The target was large ribosomal subunit protein uL10 from Clostridia, possibly represented here by a single domain. The site was a mostly helical surface, with exposed hydrophobic side chains among charged ones, and the binder was a 67-residue helical miniprotein.

Target sequence: MPTREKEIIVEELTDKFSNAKSAVLTDYCGLDVETMTELRAKLREAGVDYKVVKNTLARLAAKKAEYDEVDDYLTGPTAIAFSDEDPVAPAKVLADFAEEHEELEIKAGILQGSLIGQEQLDSLADIPPREELIAQVLRKMKAPVNGLVNALNDPLKSLAHVLNAIKEEKEE

Starting binder: GHHSSEEEAAEGLSEKELKKLLKKFMKRLKKQYKIAMKEAKKRGNKKAEKAIDKYVEKMMIYYLALQ

The predicted pose of the binder on its target:
């Protein structure tokens, strides 16, 4: 086995990890060739690069790109969906596909340098288009200071008292 | 300085303006988290602690998706 060929693969994967706005790690065990071809086509249409990886080489690349935390998820037949443009696309396409193909397992993801788990991936897959997302951020910036308290359950009504106490300290 | 009654929508934000917005968003979120979590822990309310963490994690996803 040529050591040079493995070095090239590791460097390519390192570049993919480093340049990705998001990546999603999947287990494709049980997907047949036809289903895998369909998945690749859907990901390609969304601008997502889907690579089957050897776990040992992916671990080396992830370490070089400072994503050591993904090591626990590099087990079994692994393929990684990389996006360097749309951070939502891998999660959305894979989540939609997994609804119809239970054999596809979504294990973990990377979003802008941070490891994210299944709950965060579900949230990412449901994120609205960029313009609407920016509008939601603007709305949350305009919400009253106690808006977070109102979005949570009754125990957080005491949060208003804490905010009031902080305000009184500043008036000194 | 009011800039007329019309305000530029999210579609008009430059990349530089978006970065500034996201910095303010994160700073506000950190304050909200600190205050809410301190009160929840003071009361020993584990349900509230989890709810605050989930909300902040969702907001972090918004932030990261826009970066």
């Amino acid at each position: 086995m040529p050591t040079r060929e493995k070095e090239i693969i590791v460097e390519e994967l390192t570049d993919k990890f480093s340049n990705a706005k998001s990546a999603v790690l999947t287990d494709y065990c049980g997907l047949d060739v036809e289903t895998m071809t369909e998945l690749r086509a859907k990901l390609r249409e969304a601008g997502v690069d889907y690579k089957v990886v050897k776990n040992t080489l992916a671990r080396l690349a992830a370490k070089k790109a400072e994503y050591d935390e993904v090591d626990d998820y590099l087990t079994g037949p692994t393929a990684i969906a990389f996006s360097d443009e749309d951070p939502v696309a891998p999660a959305k396409v894979l989540a939609d596909f997994a609804e119809e193909h239970e054999e596809l397992e979504i294990k973990a993801g990377i979003l802008q340098g941070s490891l994210i788990g299944q709950e965060q991936l579900d949230s990412l897959a449901d994120i609205p288009p960029r313009e609407e997302l920016i509008a939601q951020v603007l709305r949350k910036m305009k919400a009253p200071v106690n808006g977070l308290v109102n979005a949570l359950n009754d125990p957080l009504k005491s949060l208003a008292h804490v905010l009031n106490a902080i305000k009184e300290e500043k008036e000194e | 300085g009011h800039h007329s009654s019309e305000e530029e929508a999210a579609e008009g934000l430059s990349e530089k303006e978006l970065k500034k917005l996201l910095k303010k968003f994160m700073k506000r979120l950190k304050k909200q988290y600190k205050i809410a979590m301190k009160e929840a822990k003071k009361r020993g309310n584990k349900k509230a602690e989890k709810a605050i963490d989930k909300y902040v994690e969702k907001m972090m996803i918004y932030y990261l998706a826009l970066q």

All structures and binding outcomes described here were predicted by computation, and none was measured. Each variant was made from the best design so far, called the reference, and ranked against it. Residues numbered up to 67 belong to the binder, and all higher numbers mentioned belong to the target.

The first variant combined E11K and K42R. E11, in helix 1, lay near the like charge of target E131, while K42 had no stable target contact. The pair ranked higher and became the reference. K11 packed against E131, and R42 remained unengaged. Relief of charge repulsion was the likely reason, although neither mutation was tested alone.

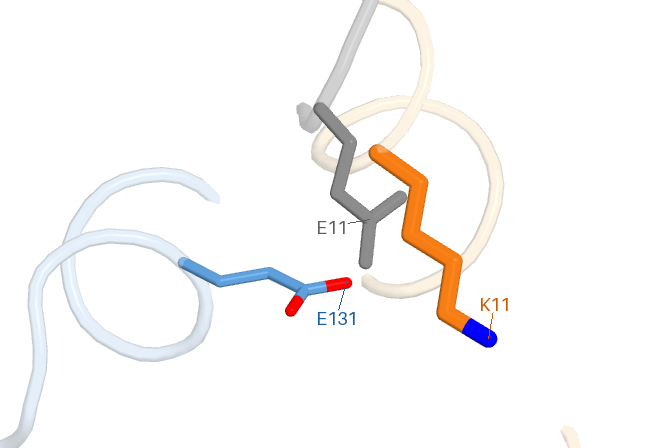
E11K beside target E131, with the old side chain in gray, the new one in orange and the target in blue. Throughout, dashed lines are the polar contacts of just the one model drawn; the text goes by what most predictions agree on, which may be fewer bonds.

E6L and Q32L came next. E6 lay against target A135, L138 and R139 and formed a salt bridge with K142; Q32, in helix 2, touched V145 and hydrogen-bonded to the P144 backbone. This variant ranked far lower, with no reliable binding arrangement predicted. Leucine could supply neither polar interaction, but the two effects could not be separated.

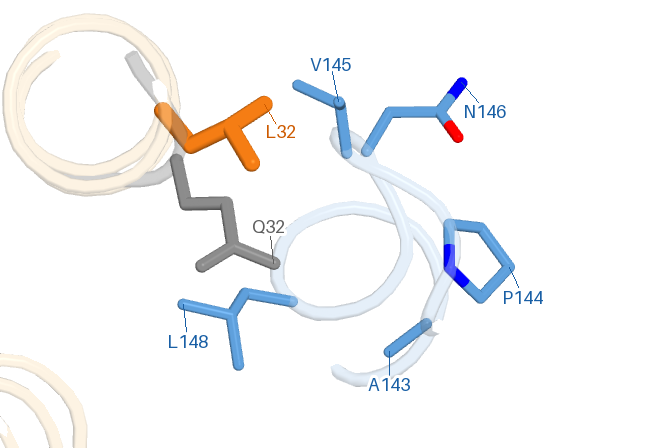
Q32L overlaid on the reference pose, near target P144, V145 and L148.

A36T enlarged a helix 2 residue that rested on target L148. It ranked lower. Threonine still touched L148, but binder K31 and I35 lost V145 and V149 as contacts rearranged. The branched, polar side chain may have fitted this spot less well.

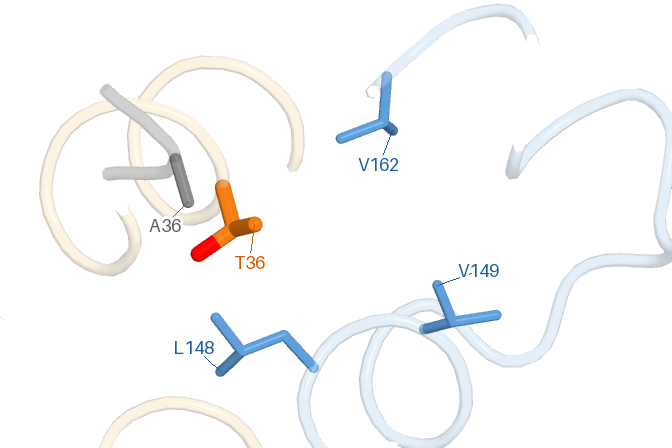
A36T with target L148, V149 and V162.

L18A and I35P altered two hydrophobic contacts on helix 2, with target I134 and V149 respectively. The ranking fell sharply, and the model found no dependable placement. Reduced packing and a helix-disrupting proline were both plausible causes.

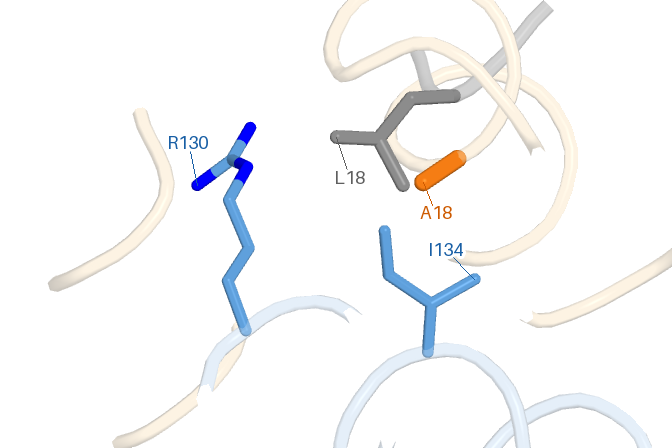
L18A overlaid on the reference pose, near target R130 and I134.

In helix 3, Y62W replaced a tyrosine that packed against target I127, L133 and K140 and hydrogen-bonded to Q136. It ranked higher and was carried forward. Tryptophan kept those neighbors, packing against Q136 without the hydrogen bond. Its broader ring probably covered the patch better.

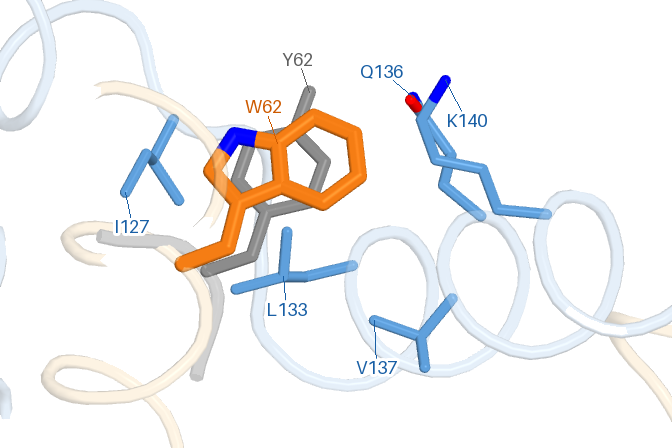
Y62W among target I127, L133, Q136, V137 and K140.

E6P was paired with R28G. In the reference, E6 formed salt bridges with target R139 and K142, while R28, in helix 2, lay on M141 and hydrogen-bonded to the A143 backbone. The result ranked much lower. The binder shifted, P6 retained only packing on A135 and R139, and G28 had no lasting contact. Lost polar anchors and weakened helices could both have contributed.

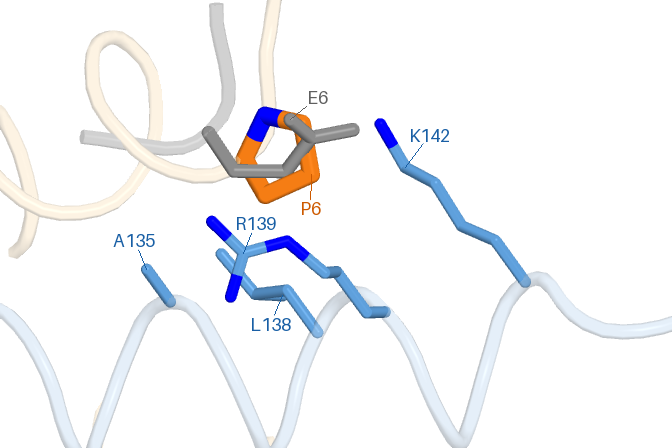
E6P with target A135, L138, R139 and K142.

A65V changed a helix 3 alanine that only grazed target P87, L111, L124, I127, R130 and L133. This variant ranked higher and became the reference. Valine packed against V88, I127 and L133, apparently filling hydrophobic space that alanine had left open.

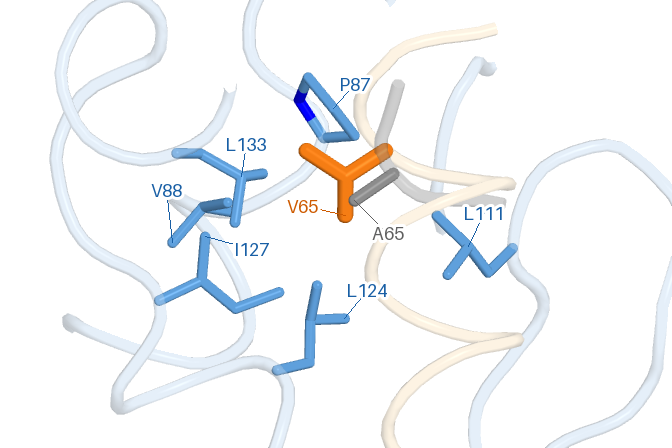
A65V among target P87, V88, L111, L124, I127 and L133.

K24R and K31L were made together on helix 2, where K24 brushed target M141 and K31 lay on V145. The ranking was essentially unchanged, so the reference stayed. Both replacements made the same contacts as before.

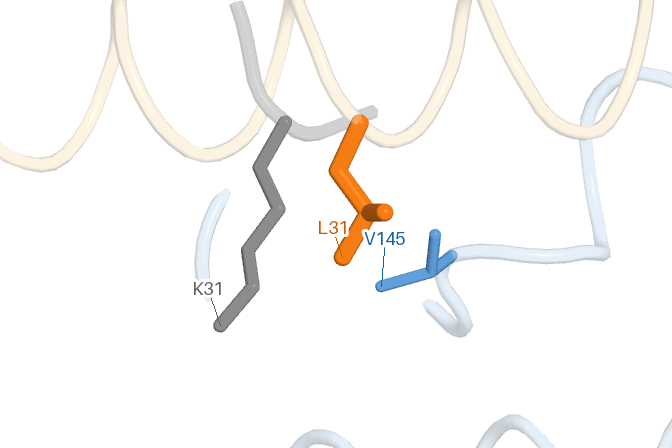
K31L from the double mutant, beside target V145.

K31L was then tried alone, again replacing the lysine on target V145. It ranked about level with the reference and was not kept. Leucine also packed on V145, suggesting that the contact needed only a hydrocarbon surface, which lysine's chain already supplied.

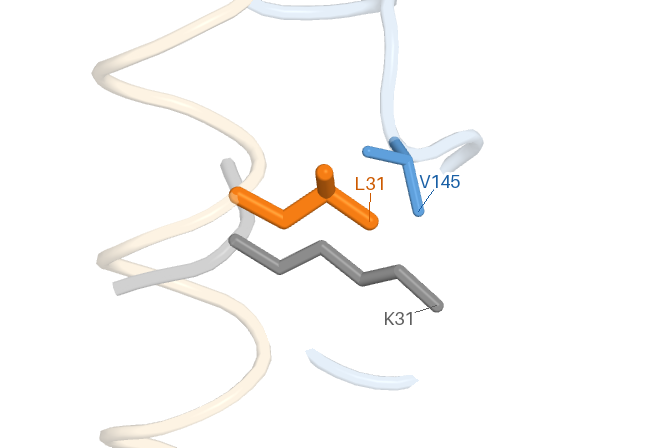
The single mutation K31L beside target V145.

W62R replaced the ring lying across target I127, L133, Q136, V137 and K140. It ranked far below the reference. Arginine touched I127 and L133 and hydrogen-bonded to Q136, but lost V137 and K140. The hydrogen bond seemed a poor substitute for an aromatic face, and a positive charge near K140 may have added a penalty.

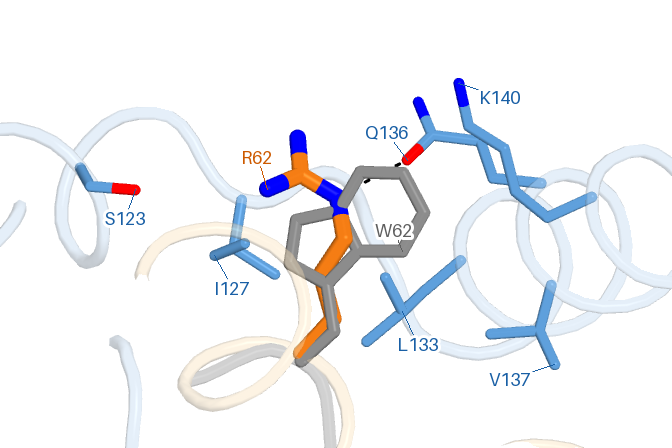
W62R with target I127, L133, Q136, V137 and K140.

R28E reversed the charge of a residue that now hydrogen-bonded to the backbone of target M141 and A143 and packed on M141 and V145. A large drop in rank followed. Glutamate made no persistent contact, and binder Q32 lost V145. Shorter and unable to donate hydrogen bonds to backbone carbonyls, it probably could not anchor the helix as arginine had.

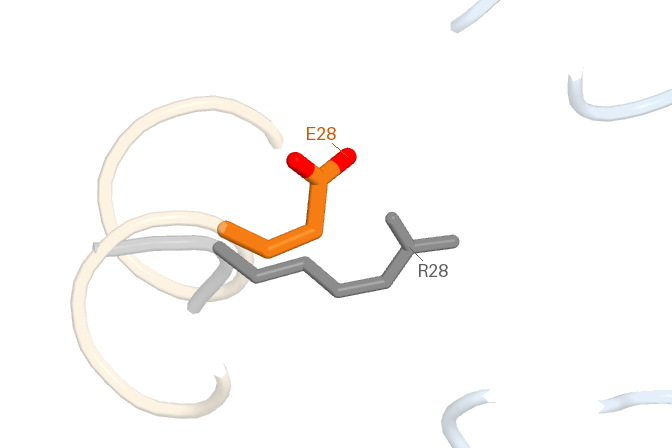
R28E, with the previous binder overlaid on the new pose and no target residue near enough to draw.

K47N changed a helix 3 residue with no regular target partner. It ranked about the same and was set aside. Asparagine had no partner either, consistent with a position outside the interface.

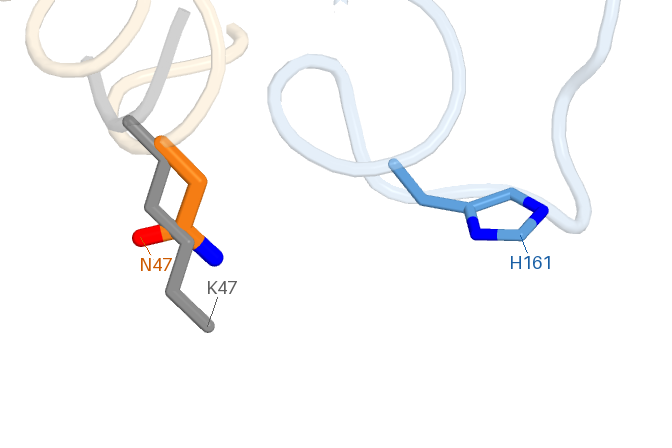
K47N with target H161.

F25A and Q67A shortened two side chains. F25, in helix 2, packed on target V137, K140 and M141, while the terminal Q67 only skimmed Q112. Together they ranked far lower. A25 scarcely reached V137 and M141, and A67 made a backbone hydrogen bond to Q112. Loss of the ring was the likelier cause, though this pair could not establish it.

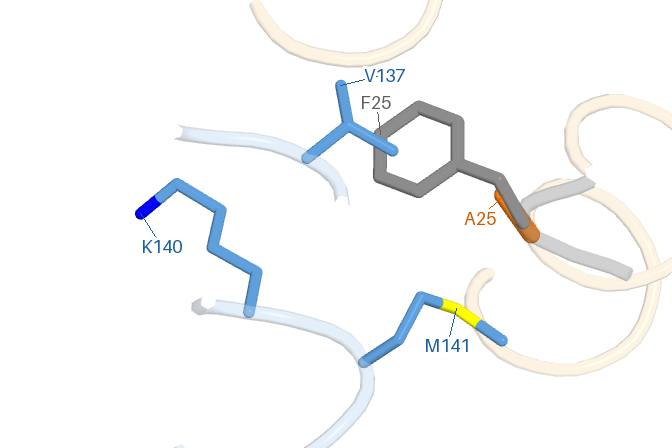
F25A with target V137, K140 and M141.

W62V put a small branched residue in place of the tryptophan spanning target I127, L133, Q136, V137 and K140. The variant ranked lower. Valine reached only L133, suggesting that hydrophobicity without breadth was insufficient here.

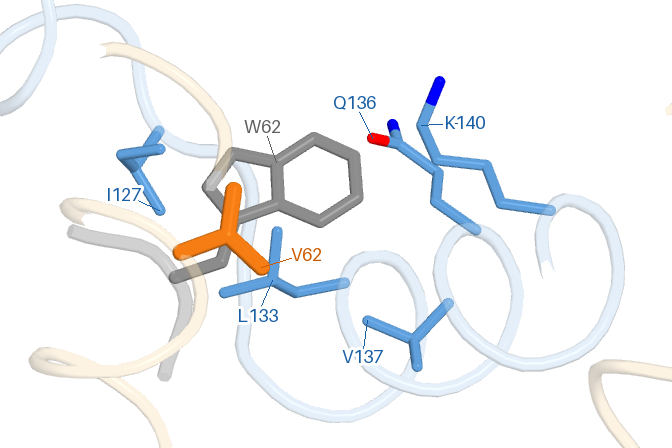
W62V with target I127, L133, Q136, V137 and K140.

F25M exchanged the ring on target V137, K140 and M141 for a flexible chain. Its rank was much lower. Methionine kept V137 and M141 but lost K140, and binder R28 lost V145. A new salt bridge between binder R43 and target D154 did not compensate. The rigid, flat ring appeared to matter.

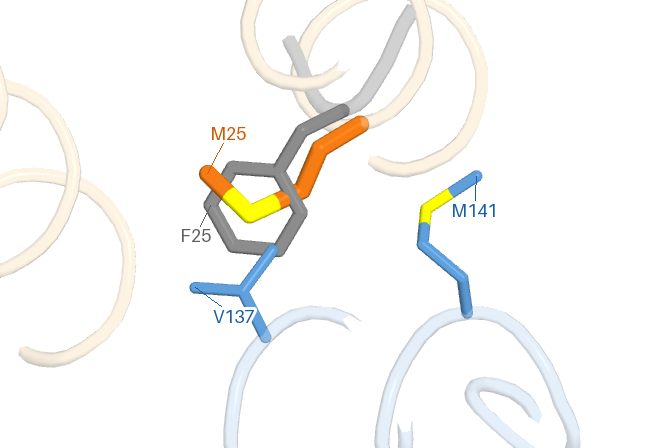
F25M near target V137 and M141, with the previous binder overlaid on the new pose.

L18F enlarged the leucine resting on target I134. This ranked far lower. Phenylalanine still touched I134, and binder A10 lost A135. Crowding was possible, but such small contact changes did not explain the size of the drop.

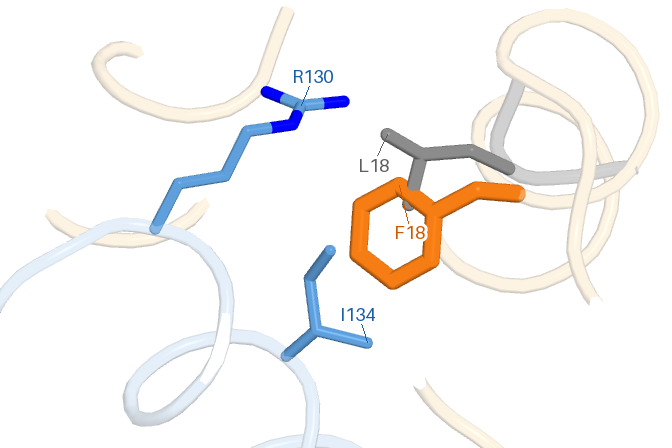
L18F near target R130 and I134, with the previous binder overlaid on the new pose.

F25I placed a branched aliphatic residue where phenylalanine met target V137, K140 and M141. It ranked well below the reference, a large loss, with no trustworthy complex predicted. Together with the methionine result, this suggested a need for phenylalanine's shape as well as its hydrophobicity.

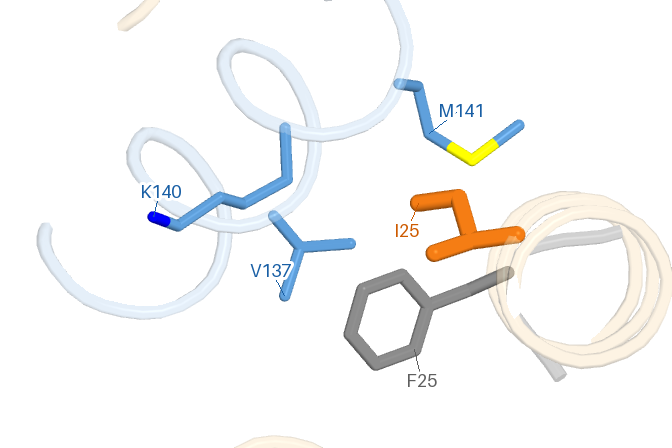
F25I overlaid on the reference pose, near target V137, K140 and M141.

I61F enlarged a helix 3 residue packed against target L111, Q120 and L124. It ranked lower. Phenylalanine kept those contacts and added S123, so the contacts alone did not account for the decline; the ring may have fitted less comfortably.

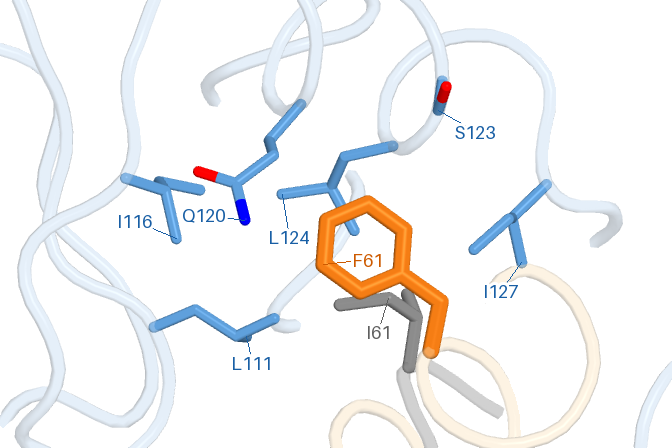
I61F among target L111, I116, Q120, S123, L124 and I127.

The best design overall carried E11K, K42R, Y62W and A65V. It ranked far higher than the starting binder, and its interface was predicted with confidence.

Final binder: GHHSSEEEAAKGLSEKELKKLLKKFMKRLKKQYKIAMKEAKRRGNKKAEKAIDKYVEKMMIWYLVLQ

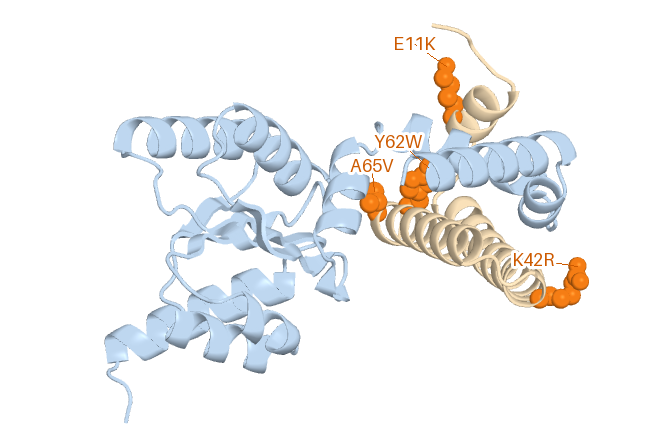
The final complex, with the target in pale blue, the binder in pale orange and the side chains changed from the start as orange spheres.

The predictions favored closely fitted hydrophobic side chains along the target surface from I127 to M141. On the binder, that meant tryptophan at 62 across I127, L133 and V137, valine at 65 against V88, I127 and L133, and phenylalanine at 25 on V137, K140 and M141. Leucine at 18, alanine at 36 and isoleucine at 61 were each preferred to the larger residue tried.

Around this core, the models favored arginine at 28 to hydrogen-bond to the target backbone. With less certainty, because they changed only in pairs, they supported lysine at 11 beside target E131, glutamate at 6 near K142 and glutamine at 32 by V145. Positions 24, 31 and 47 tolerated the substitutions tested. The predictions argued against nonaromatic residues at 25 or 62, a negative charge at 28, extra bulk at 18, 36 or 61 and, tentatively, proline or glycine in the contacting helices.